Substitutions in a nanobody directed at an Elizabethkingia DUF6520 family protein

The target was a DUF6520 family protein from Elizabethkingia, or possibly one domain of it: MILPAAIMLAAVGGAFATQMSKTTLILEDGAYFDSAVEECIKPSPEVKCQPDPTSTSCTWFDGTTTHNLKRYVNQTECGIQLFKPE

The starting binder was a nanobody (VHH) of 126 residues: DVQLVESGGGLVQAGGSLRVSCAASGRTSSIRIMGWFRQAPGKEREFVAAIRWLSGRTYYADSVKGRFTISRDSAKNTVYLQMNSLKPEDTAVYYCAASERADKRWIRLPDFYDYWGQGTQVTVSS

Computed backbone of the complex, before any changes:
């Protein structure tokens, strides 16, 4: 009596095409401020982040420390916190 | 683009000193790190020293630490390598290099550098 419980969800379009039109295409290279040299530094290779908030911070592990990545403003200035796309 | 021109190479006796220079021109505002590499015949190009352009923080290969000093003159877009206590094994072509990237984890690798000079010969005789 072991028939597959084939519940065909329902993905039926009755769900009405829960269409996601969200665009997350605006990505930028994240950076962190290195206080030892007082510079805003982009990792190599680059880590893509977005400015629009999500539940996940844009982070990067350098082999010793996990950095919260920020917007690169210029060589001496990092800007706002950045995030990972959902 | 960026162009790099080395000068100051030559023949020097062991125990002597020599200073080589590298002048950068072109789109130099994008440069974050400049460095020196060297290549002896039959060997791979090896890291010698690097300097962060903005902060002046320096990095050296262990084989030259204490004998070589890298410095910069930001007004002239020029980096220098002062080589003291020279040994025959320091004989090589010395290459200037520059990178637009700032991630210090890779400064010892040639692939980290975007621009290269044509090199200047340093020969140390005993």
């Amino acid at each position: 009596m072991i028939l597959p419980a084939a519940i065909m969800l329902a993905a039926v379009g009755g769900a009405f095409a829960t269409q996601m039109s969200k665009t997350t295409l605006i990505l930028e290279d994240g950076a962190y401020f290195d206080s030892a040299v007082e510079e805003c530094i982009k990792p190599s290779p680059e880590v893509k982040c977005q400015p629009d908030p999500t539940s996940t911070s844009c982070t990067w592990f350098d082999g010793t420390t996990t950095h919260n990545l920020k917007r690169y403003v210029n060589q001496t200035e990092c800007g706002i916190q950045l995030f990972k796309p959902e | 683009d960026v162009q790099l021109v080395e000068s100051g190479g030559g023949l020097v006796q062991a125990g002597g000193s020599l200073r080589v220079s590298c002048a950068a021109s072109g789109r130099t505002s994008s440069i974050r790190i400049m460095g020196w590499f060297r290549q002896a015949p039959g060997k791979e190009r090896e890291f010698v020293a690097a300097i962060r352009w903005l902060s002046g923080r320096t990095y050296y290969a262990d084989s030259v630490k204490g004998r070589f000093t890298i410095s910069r003159d930001s007004a002239k877009n020029t980096v220098y390598l002062q080589m003291n206590s020279l040994k025959p094994e320091d004989t090589a072509v010395y290459y200037c290099a520059a990178s637009e990237r700032a991630d210090k984890r890779w400064i010892r690798l040639p692939d980290f550098y975007d621009y290269w000079g044509q090199g200047t010969q340093v020969t140390v005789s005993s």

The site comprised target strand residues Y32, D34, E38, E39, I41 and W60, and loop residues A36, V37, K42, P43, S44, D62, Q75 and T76. Numbering is sequential along each chain and follows no antibody scheme. All structures and changes in binding were computed, and none was measured.

In the starting model, the binder's CDR1 and CDR2 gathered around target E39, which formed salt bridges with binder R32 and R52, while CDR3 lay against target S44 and its surroundings. Each mutant was made from, and compared with, the best design up to that point, called the baseline.

E100->L/W106->Y changed the binder's CDR3, where E100 had no consistent contact and W106 rested on target S44 and hydrogen-bonded to its backbone. The variant's predicted engagement with the target faded sharply. No reliable bound structure emerged. Tyrosine may have been unable to reproduce the indole's hydrogen bond and broad face, although the leucine could also have disturbed the loop.

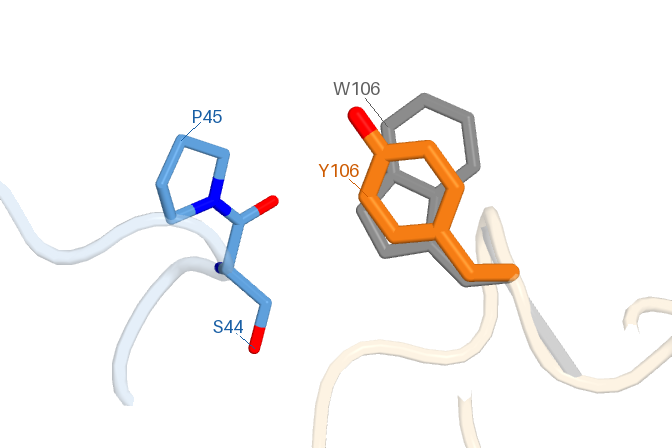
W106->Y is overlaid on the earlier design's pose near target S44 and P45, with the old side chain gray, the new one orange and target residues blue. Each close-up shows one of several predicted models, with close polar atoms joined by dashes; some don't hold up in repeat predictions, and the text doesn't count them.

L54->M/D103->S/R105->S altered two binder loops. In CDR2, L54 had packed against target E39, Q75 and T76. In CDR3, D103 had touched target P43 and S44, R105 had touched target W60 and D62, and both had hydrogen-bonded to the S44 backbone. Against the baseline, the mutant was predicted to be a far poorer binder. It could not be placed with confidence. The short serines plausibly gave up much of the CDR3 contact, but the three effects were not separable.

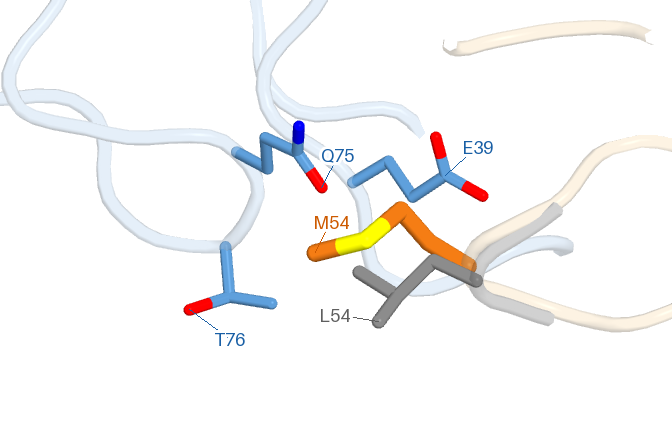
L54->M is superimposed on the earlier pose beside target E39, Q75 and T76.

L54->E/K104->E replaced the same binder leucine and a CDR3 lysine that only grazed target D34. With this pair, the modelled binder appeared to hold the target much less tightly, and its position was uncertain. Each new carboxylate would have sat near an acidic target residue, E39 or D34, so repulsion at either was a reasonable explanation.

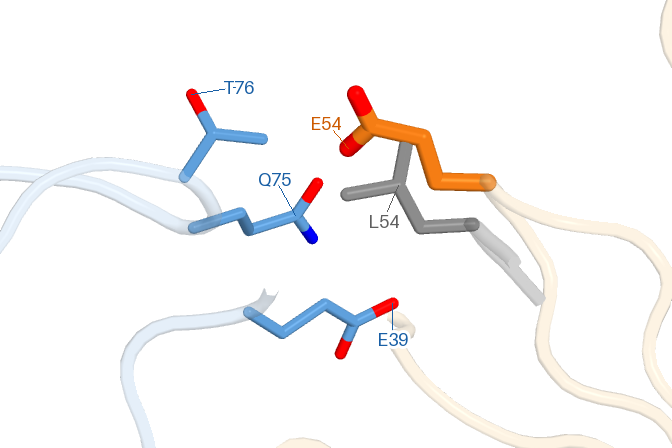
L54->E is shown with target E39, Q75 and T76.

R32->N shortened a binder CDR1 residue that had formed a salt bridge with target E39, hydrogen-bonded to target Y72 and the C40 backbone, and leaned on target Q75. Predicted binding went down steeply, leaving no trustworthy complex. Asparagine has neither the charge nor the reach of arginine, and in this background apparently nothing made up the difference.

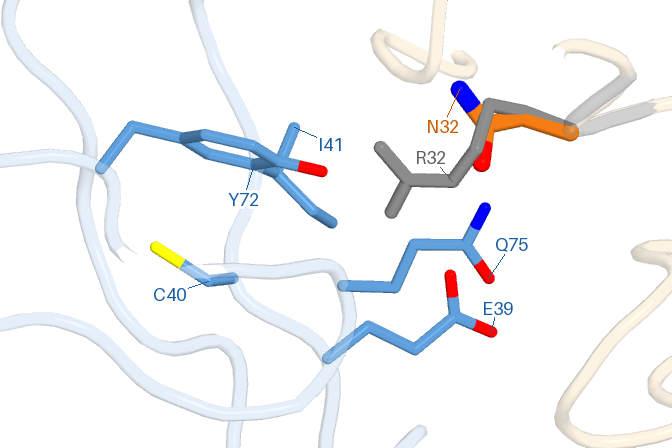
R32->N is laid onto the earlier pose among target E39, C40, I41, Y72 and Q75.

L54->V trimmed the binder leucine that lay against target E39, Q75 and T76. This form was predicted to grip the target far less tightly. The model settled on no clear arrangement, so contacts could not explain the result, though this design may have depended on the longer reach of leucine.

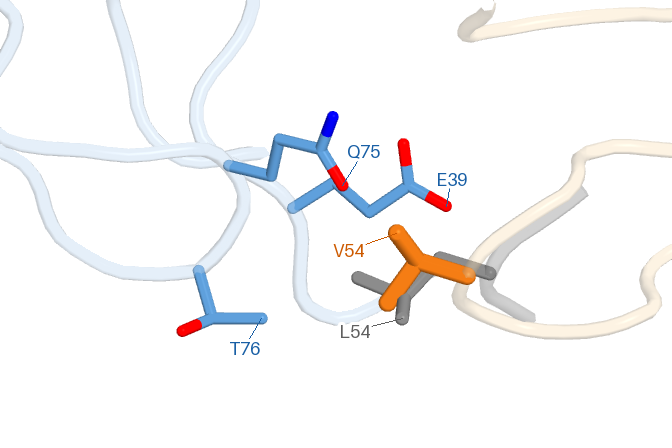
L54->V appears beside target E39, Q75 and T76.

R32->N/R57->Y again removed the binder's CDR1 salt bridge to target E39, and also replaced a CDR2 arginine that had rested on target V37. The variant's computed engagement intensified, and it became the baseline.

Binder N32 hydrogen-bonded to target Q75, and Y57 covered target A36 as well as V37. Binder R52 and S55 gained packing against target E39, while S55 eased away from target V37 and A102 from target I41. Because R32->N alone had fared so badly, the recovery could be attributed to Y57, whose ring probably suited the small nonpolar patch better than a flexible, charged side chain. Whether N32 was helpful or merely tolerated remained unknown.

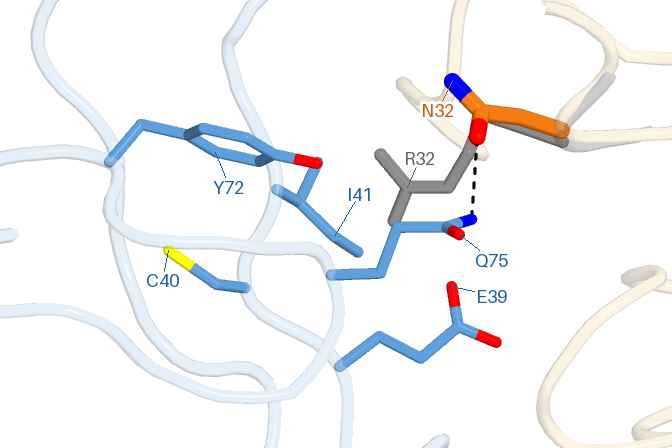
R32->N is shown among target E39, C40, I41, Y72 and Q75.

N32->P/L54->Y/W106->F involved all three CDRs. Binder N32 had hydrogen-bonded to target Q75, L54 had touched target Q75 and T76, and W106 had held target S44. The mutant was predicted to be a poorer binder than the baseline. Neither P32 nor F106 kept a stable contact, and Y54 touched only target Q75. Binder S55 gained a hydrogen bond to the target V37 backbone, but D103 lost its packing on target P43. Proline and phenylalanine side chains cannot donate hydrogen bonds, which may have accounted for part of the decline.

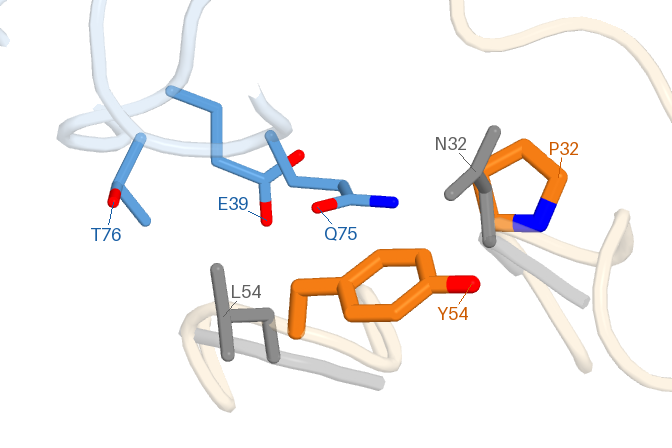
L54->Y and N32->P are drawn with target E39, Q75 and T76.

S55->L replaced a binder CDR2 serine that sat against target E39 and hydrogen-bonded to it through both backbone and side chain. With leucine, the binder appeared in the prediction to bind much less tightly. No dependable pose was found. The substitution removed a hydroxyl and put nonpolar bulk beside a carboxylate, either of which could have been costly.

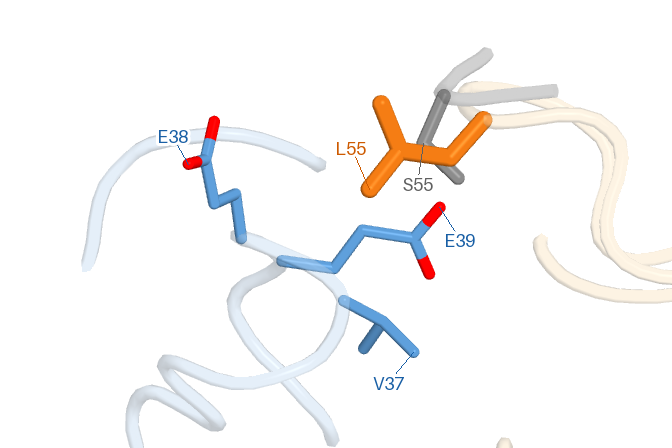
S55->L is shown next to target V37, E38 and E39.

S55->L/A102->P/D103->S combined that substitution with two in the binder's CDR3, where A102 only brushed target I41 and D103 engaged target P43 and S44. Computed binding fell a long way, and the complex was poorly defined. The CDR3 changes did not rescue the leucine, and hydrogen bonds were probably lost from both loops.

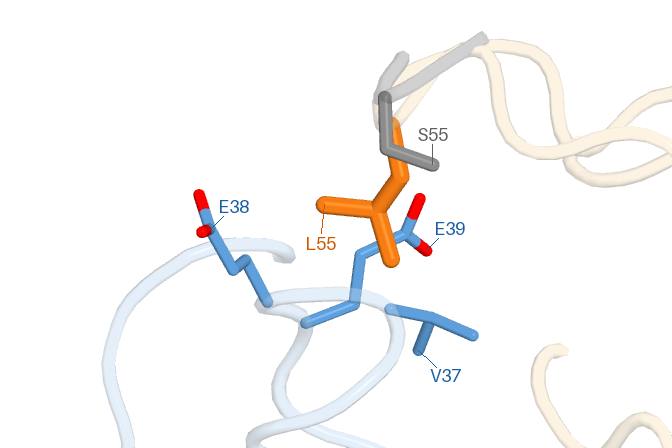
S55->L is overlaid on the earlier pose near target V37, E38 and E39.

D103->P changed only the binder aspartate that fitted against target P43 and S44 and hydrogen-bonded to the S44 backbone. The proline form was expected to grip far less tightly. It yielded no credible bound model. Proline lacks a polar side chain and a backbone NH and restricts loop shape, so it may have disrupted both the hydrogen bond and the placement of its CDR3 neighbours.

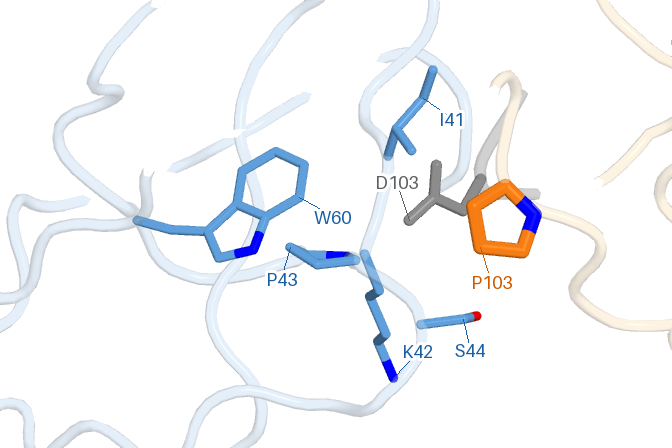
D103->P is superimposed on the earlier pose with target I41, K42, P43, S44 and W60.

R101->G/R105->K replaced two binder CDR3 arginines. R101 had scarcely reached target S44, whereas R105 had hydrogen-bonded to its backbone and lain against target W60 and D62. Predicted engagement weakened greatly, with no reliable placement. Lysine kept the charge but lacked the flat guanidinium group that suits an aromatic neighbour, and glycine may have loosened the loop. Either could have been responsible.

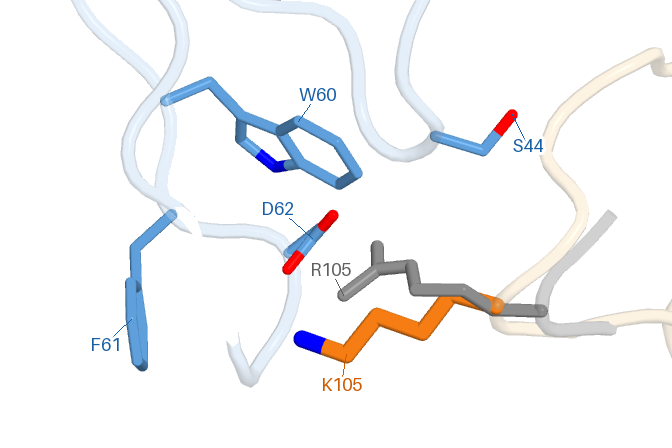
R105->K is drawn with target S44, W60, F61 and D62.

S55->A removed just the hydroxyl that the binder serine offered to target E39. Relative to the baseline, this was predicted to leave a much poorer binder. The bound geometry was unresolved. Since alanine added no bulk, the result suggested that the hydrogen bond itself mattered, and that crowding was not needed to explain the leucine result.

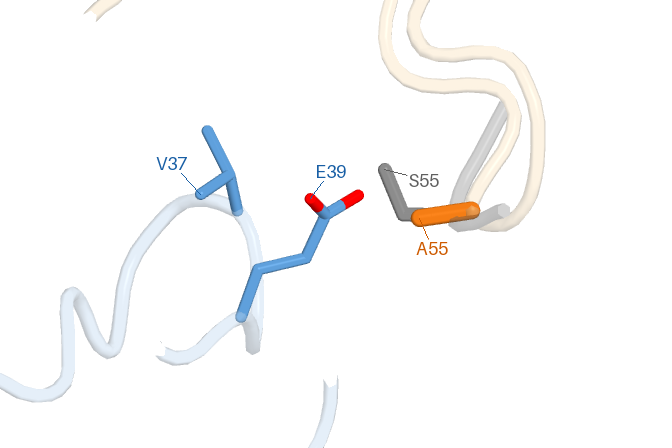
S55->A is laid onto the earlier pose beside target V37 and E39.

R52->K/R105->K exchanged two binder arginines without altering charge. R52 in CDR2 had packed against target V37 and E39 and formed a salt bridge with the latter, while R105 had spanned target S44, W60 and D62. With the lysines, modelled binding appeared far looser, and no convincing complex formed. Positive charge alone seemed insufficient at one or both positions. R105->K had now featured in two large losses, but never by itself.

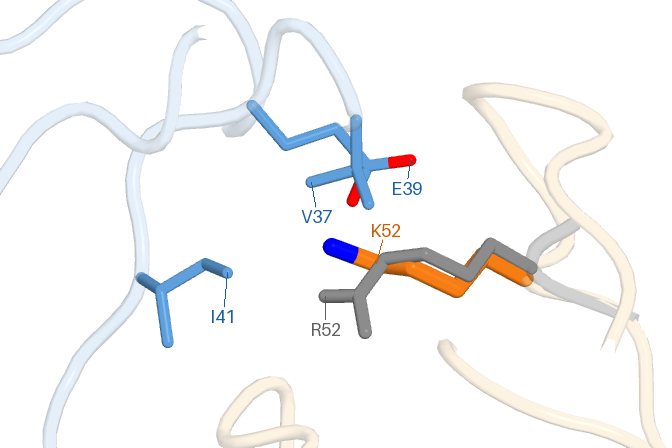
R52->K is overlaid on the earlier pose near target V37, E39 and I41.

L54->V was next made in the binder carrying N32 and Y57, where the leucine touched target Q75 and T76. Predicted binding went up, and the mutant became the baseline. Binder V54 touched only target Q75, but R52 gained packing against target I41 and S55 gained a hydrogen bond to the target V37 backbone. The smaller side chain may have let CDR2 settle closer. The same substitution had been very unfavorable in the starting design, so its value depended on R32->N/R57->Y, perhaps because those changes supported the loop differently.

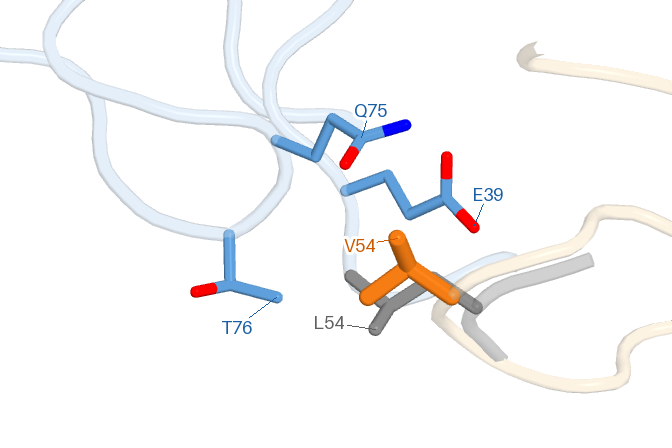
L54->V is shown against target E39, Q75 and T76.

Y59->W/D103->N enlarged a binder CDR2 residue in marginal contact with target V37 and neutralized the aspartate at target P43 and S44. This form was computed to grip much less tightly. Its pose was too uncertain to interpret. Asparagine is about the size of aspartate, so the charge or hydrogen-bonding pattern may have mattered, but crowding by tryptophan was equally possible.

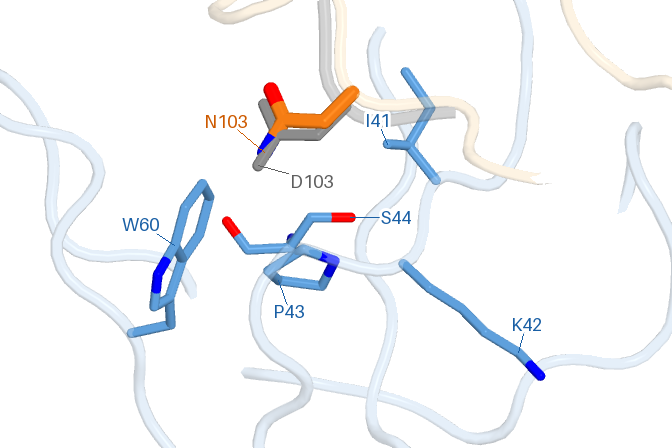
D103->N is superimposed on the earlier pose among target I41, K42, P43, S44 and W60.

S55->T/K104->P/R108->E changed CDR2 and CDR3. Binder S55 had hydrogen-bonded to target E39 and the V37 backbone, K104 by then formed a salt bridge with target D34, and R108 had no lasting contact. The variant's predicted engagement strengthened, and all three substitutions entered the baseline.

Binder T55 kept packing and a side-chain hydrogen bond with target E39, though the bonds involving backbone atoms disappeared. Binder P104 gave up the salt bridge and lay on target I41, from which R52 withdrew, and E108 stayed clear of the target. Threonine preserved the hydroxyl, and proline may have stiffened CDR3 while covering a nonpolar side chain, but no single substitution could be credited.

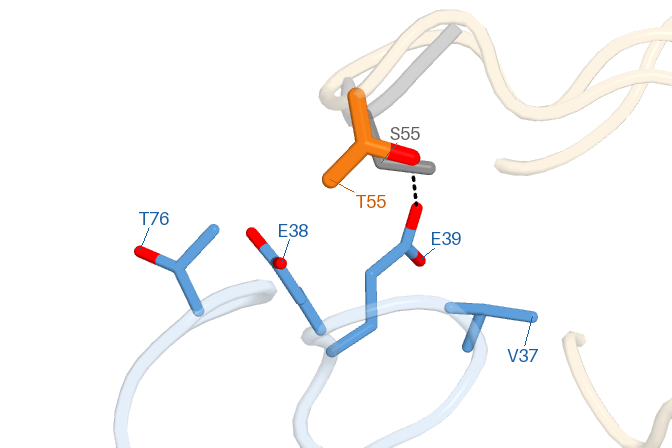
S55->T is drawn with target V37, E38, E39 and T76.

V54->Q put a longer, polar side chain where the binder valine touched target Q75. The prediction was for a poorer binder than the baseline. Binder Q54 still touched target Q75, but Y57 lost its packing on target A36 and R105 its packing on target D62. The cost thus seemed to lie elsewhere in the interface, possibly through a small shift of the whole binder.

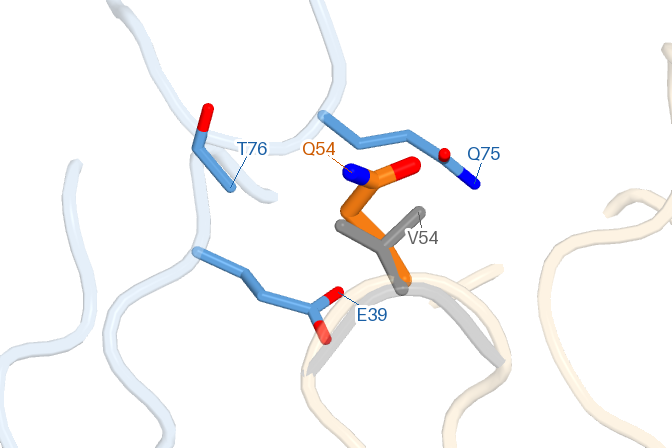
V54->Q appears with target E39, Q75 and T76.

D103->Y placed an aromatic ring where the binder aspartate met target P43 and S44. With tyrosine, the modelled binder appeared to bind far less tightly. Binder Y103 lay against target Y32, I41 and W60, and T55 regained a backbone hydrogen bond to target E39. However, neither binder position 103 nor R105 still hydrogen-bonded to target S44, R105 left target W60, and P104 left target I41. The ring apparently took surface from its own neighbours, and its new packing did not repay the loss.

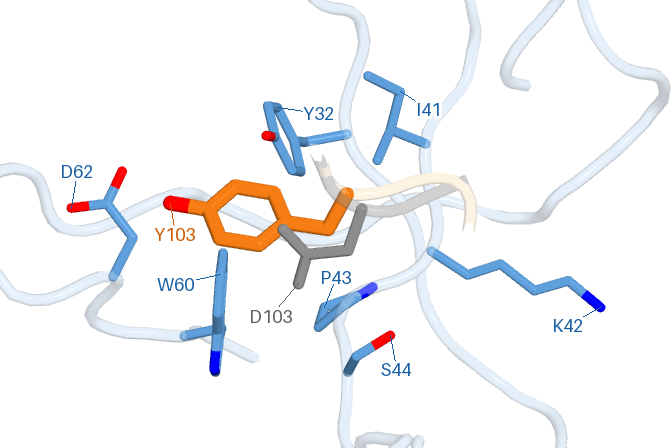
D103->Y is shown among target Y32, I41, K42, P43, S44, W60 and D62.

T55->Y/D103->L/R105->Y replaced three polar binder residues. T55 had hydrogen-bonded to target E39, D103 to the target S44 backbone, and R105 to the backbones of target S44 and D62 while resting on W60 and D62. Predicted binding dropped heavily, and the mutant could not be positioned reliably. Leucine has no side-chain hydrogen bonds to offer and tyrosine holds its hydroxyl much farther out than threonine, so both loops probably lost polar contacts.

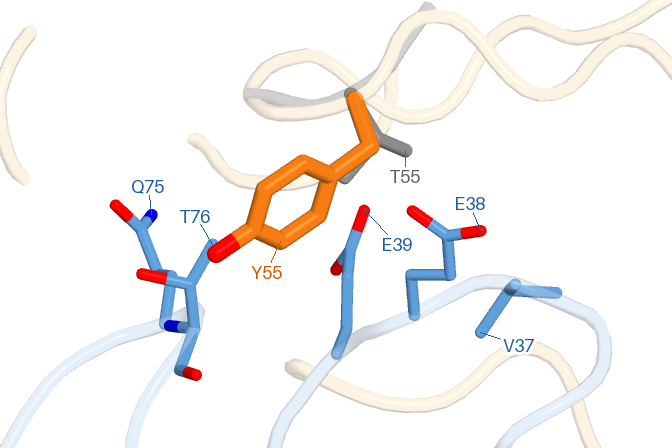
T55->Y is laid onto the earlier pose beside target V37, E38, E39, Q75 and T76.

The best design overall carried R32->N/L54->V/S55->T/R57->Y/K104->P/R108->E. It was predicted to bind far better than the starting nanobody, and its interface was modelled with confidence.

Its sequence was: DVQLVESGGGLVQAGGSLRVSCAASGRTSSINIMGWFRQAPGKEREFVAAIRWVTGYTYYADSVKGRFTISRDSAKNTVYLQMNSLKPEDTAVYYCAASERADPRWIELPDFYDYWGQGTQVTVSS

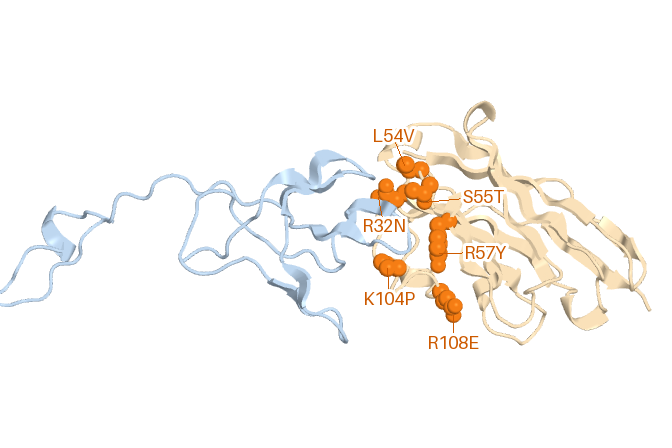
The whole final complex is shown with the target pale blue, the binder pale orange and the side chains that differ from the start as orange spheres.

Taken together, the predictions favored a binder that held target E39 with CDR2 and the target S44 backbone with CDR3. At E39, that meant a salt bridge from binder R52 and a small hydroxyl side chain, serine or threonine, at binder position 55. At S44, it meant keeping binder D103, R105 and W106, with R105 also reaching target W60 and D62. The evidence was firmest for positions 55 and 103, since R52, R105 and W106 were only ever changed alongside other residues.

Around those anchors, the predictions favored tyrosine at binder position 57 over target A36 and V37 and, once binder N32 and Y57 were present, a compact valine at 54 against target Q75. Binder P104 on target I41 belonged to a favorable combination. They disfavored removing the hydroxyl at 55, replacing D103 even with a ring that found new packing, putting glutamine at 54, placing glutamates at 54 and 104 together near the target's acidic residues, and exchanging R52 and R105 jointly for lysine. They also disfavored making R32->N or L54->V alone in the starting binder, as each appeared in an improved design only when Y57 was present.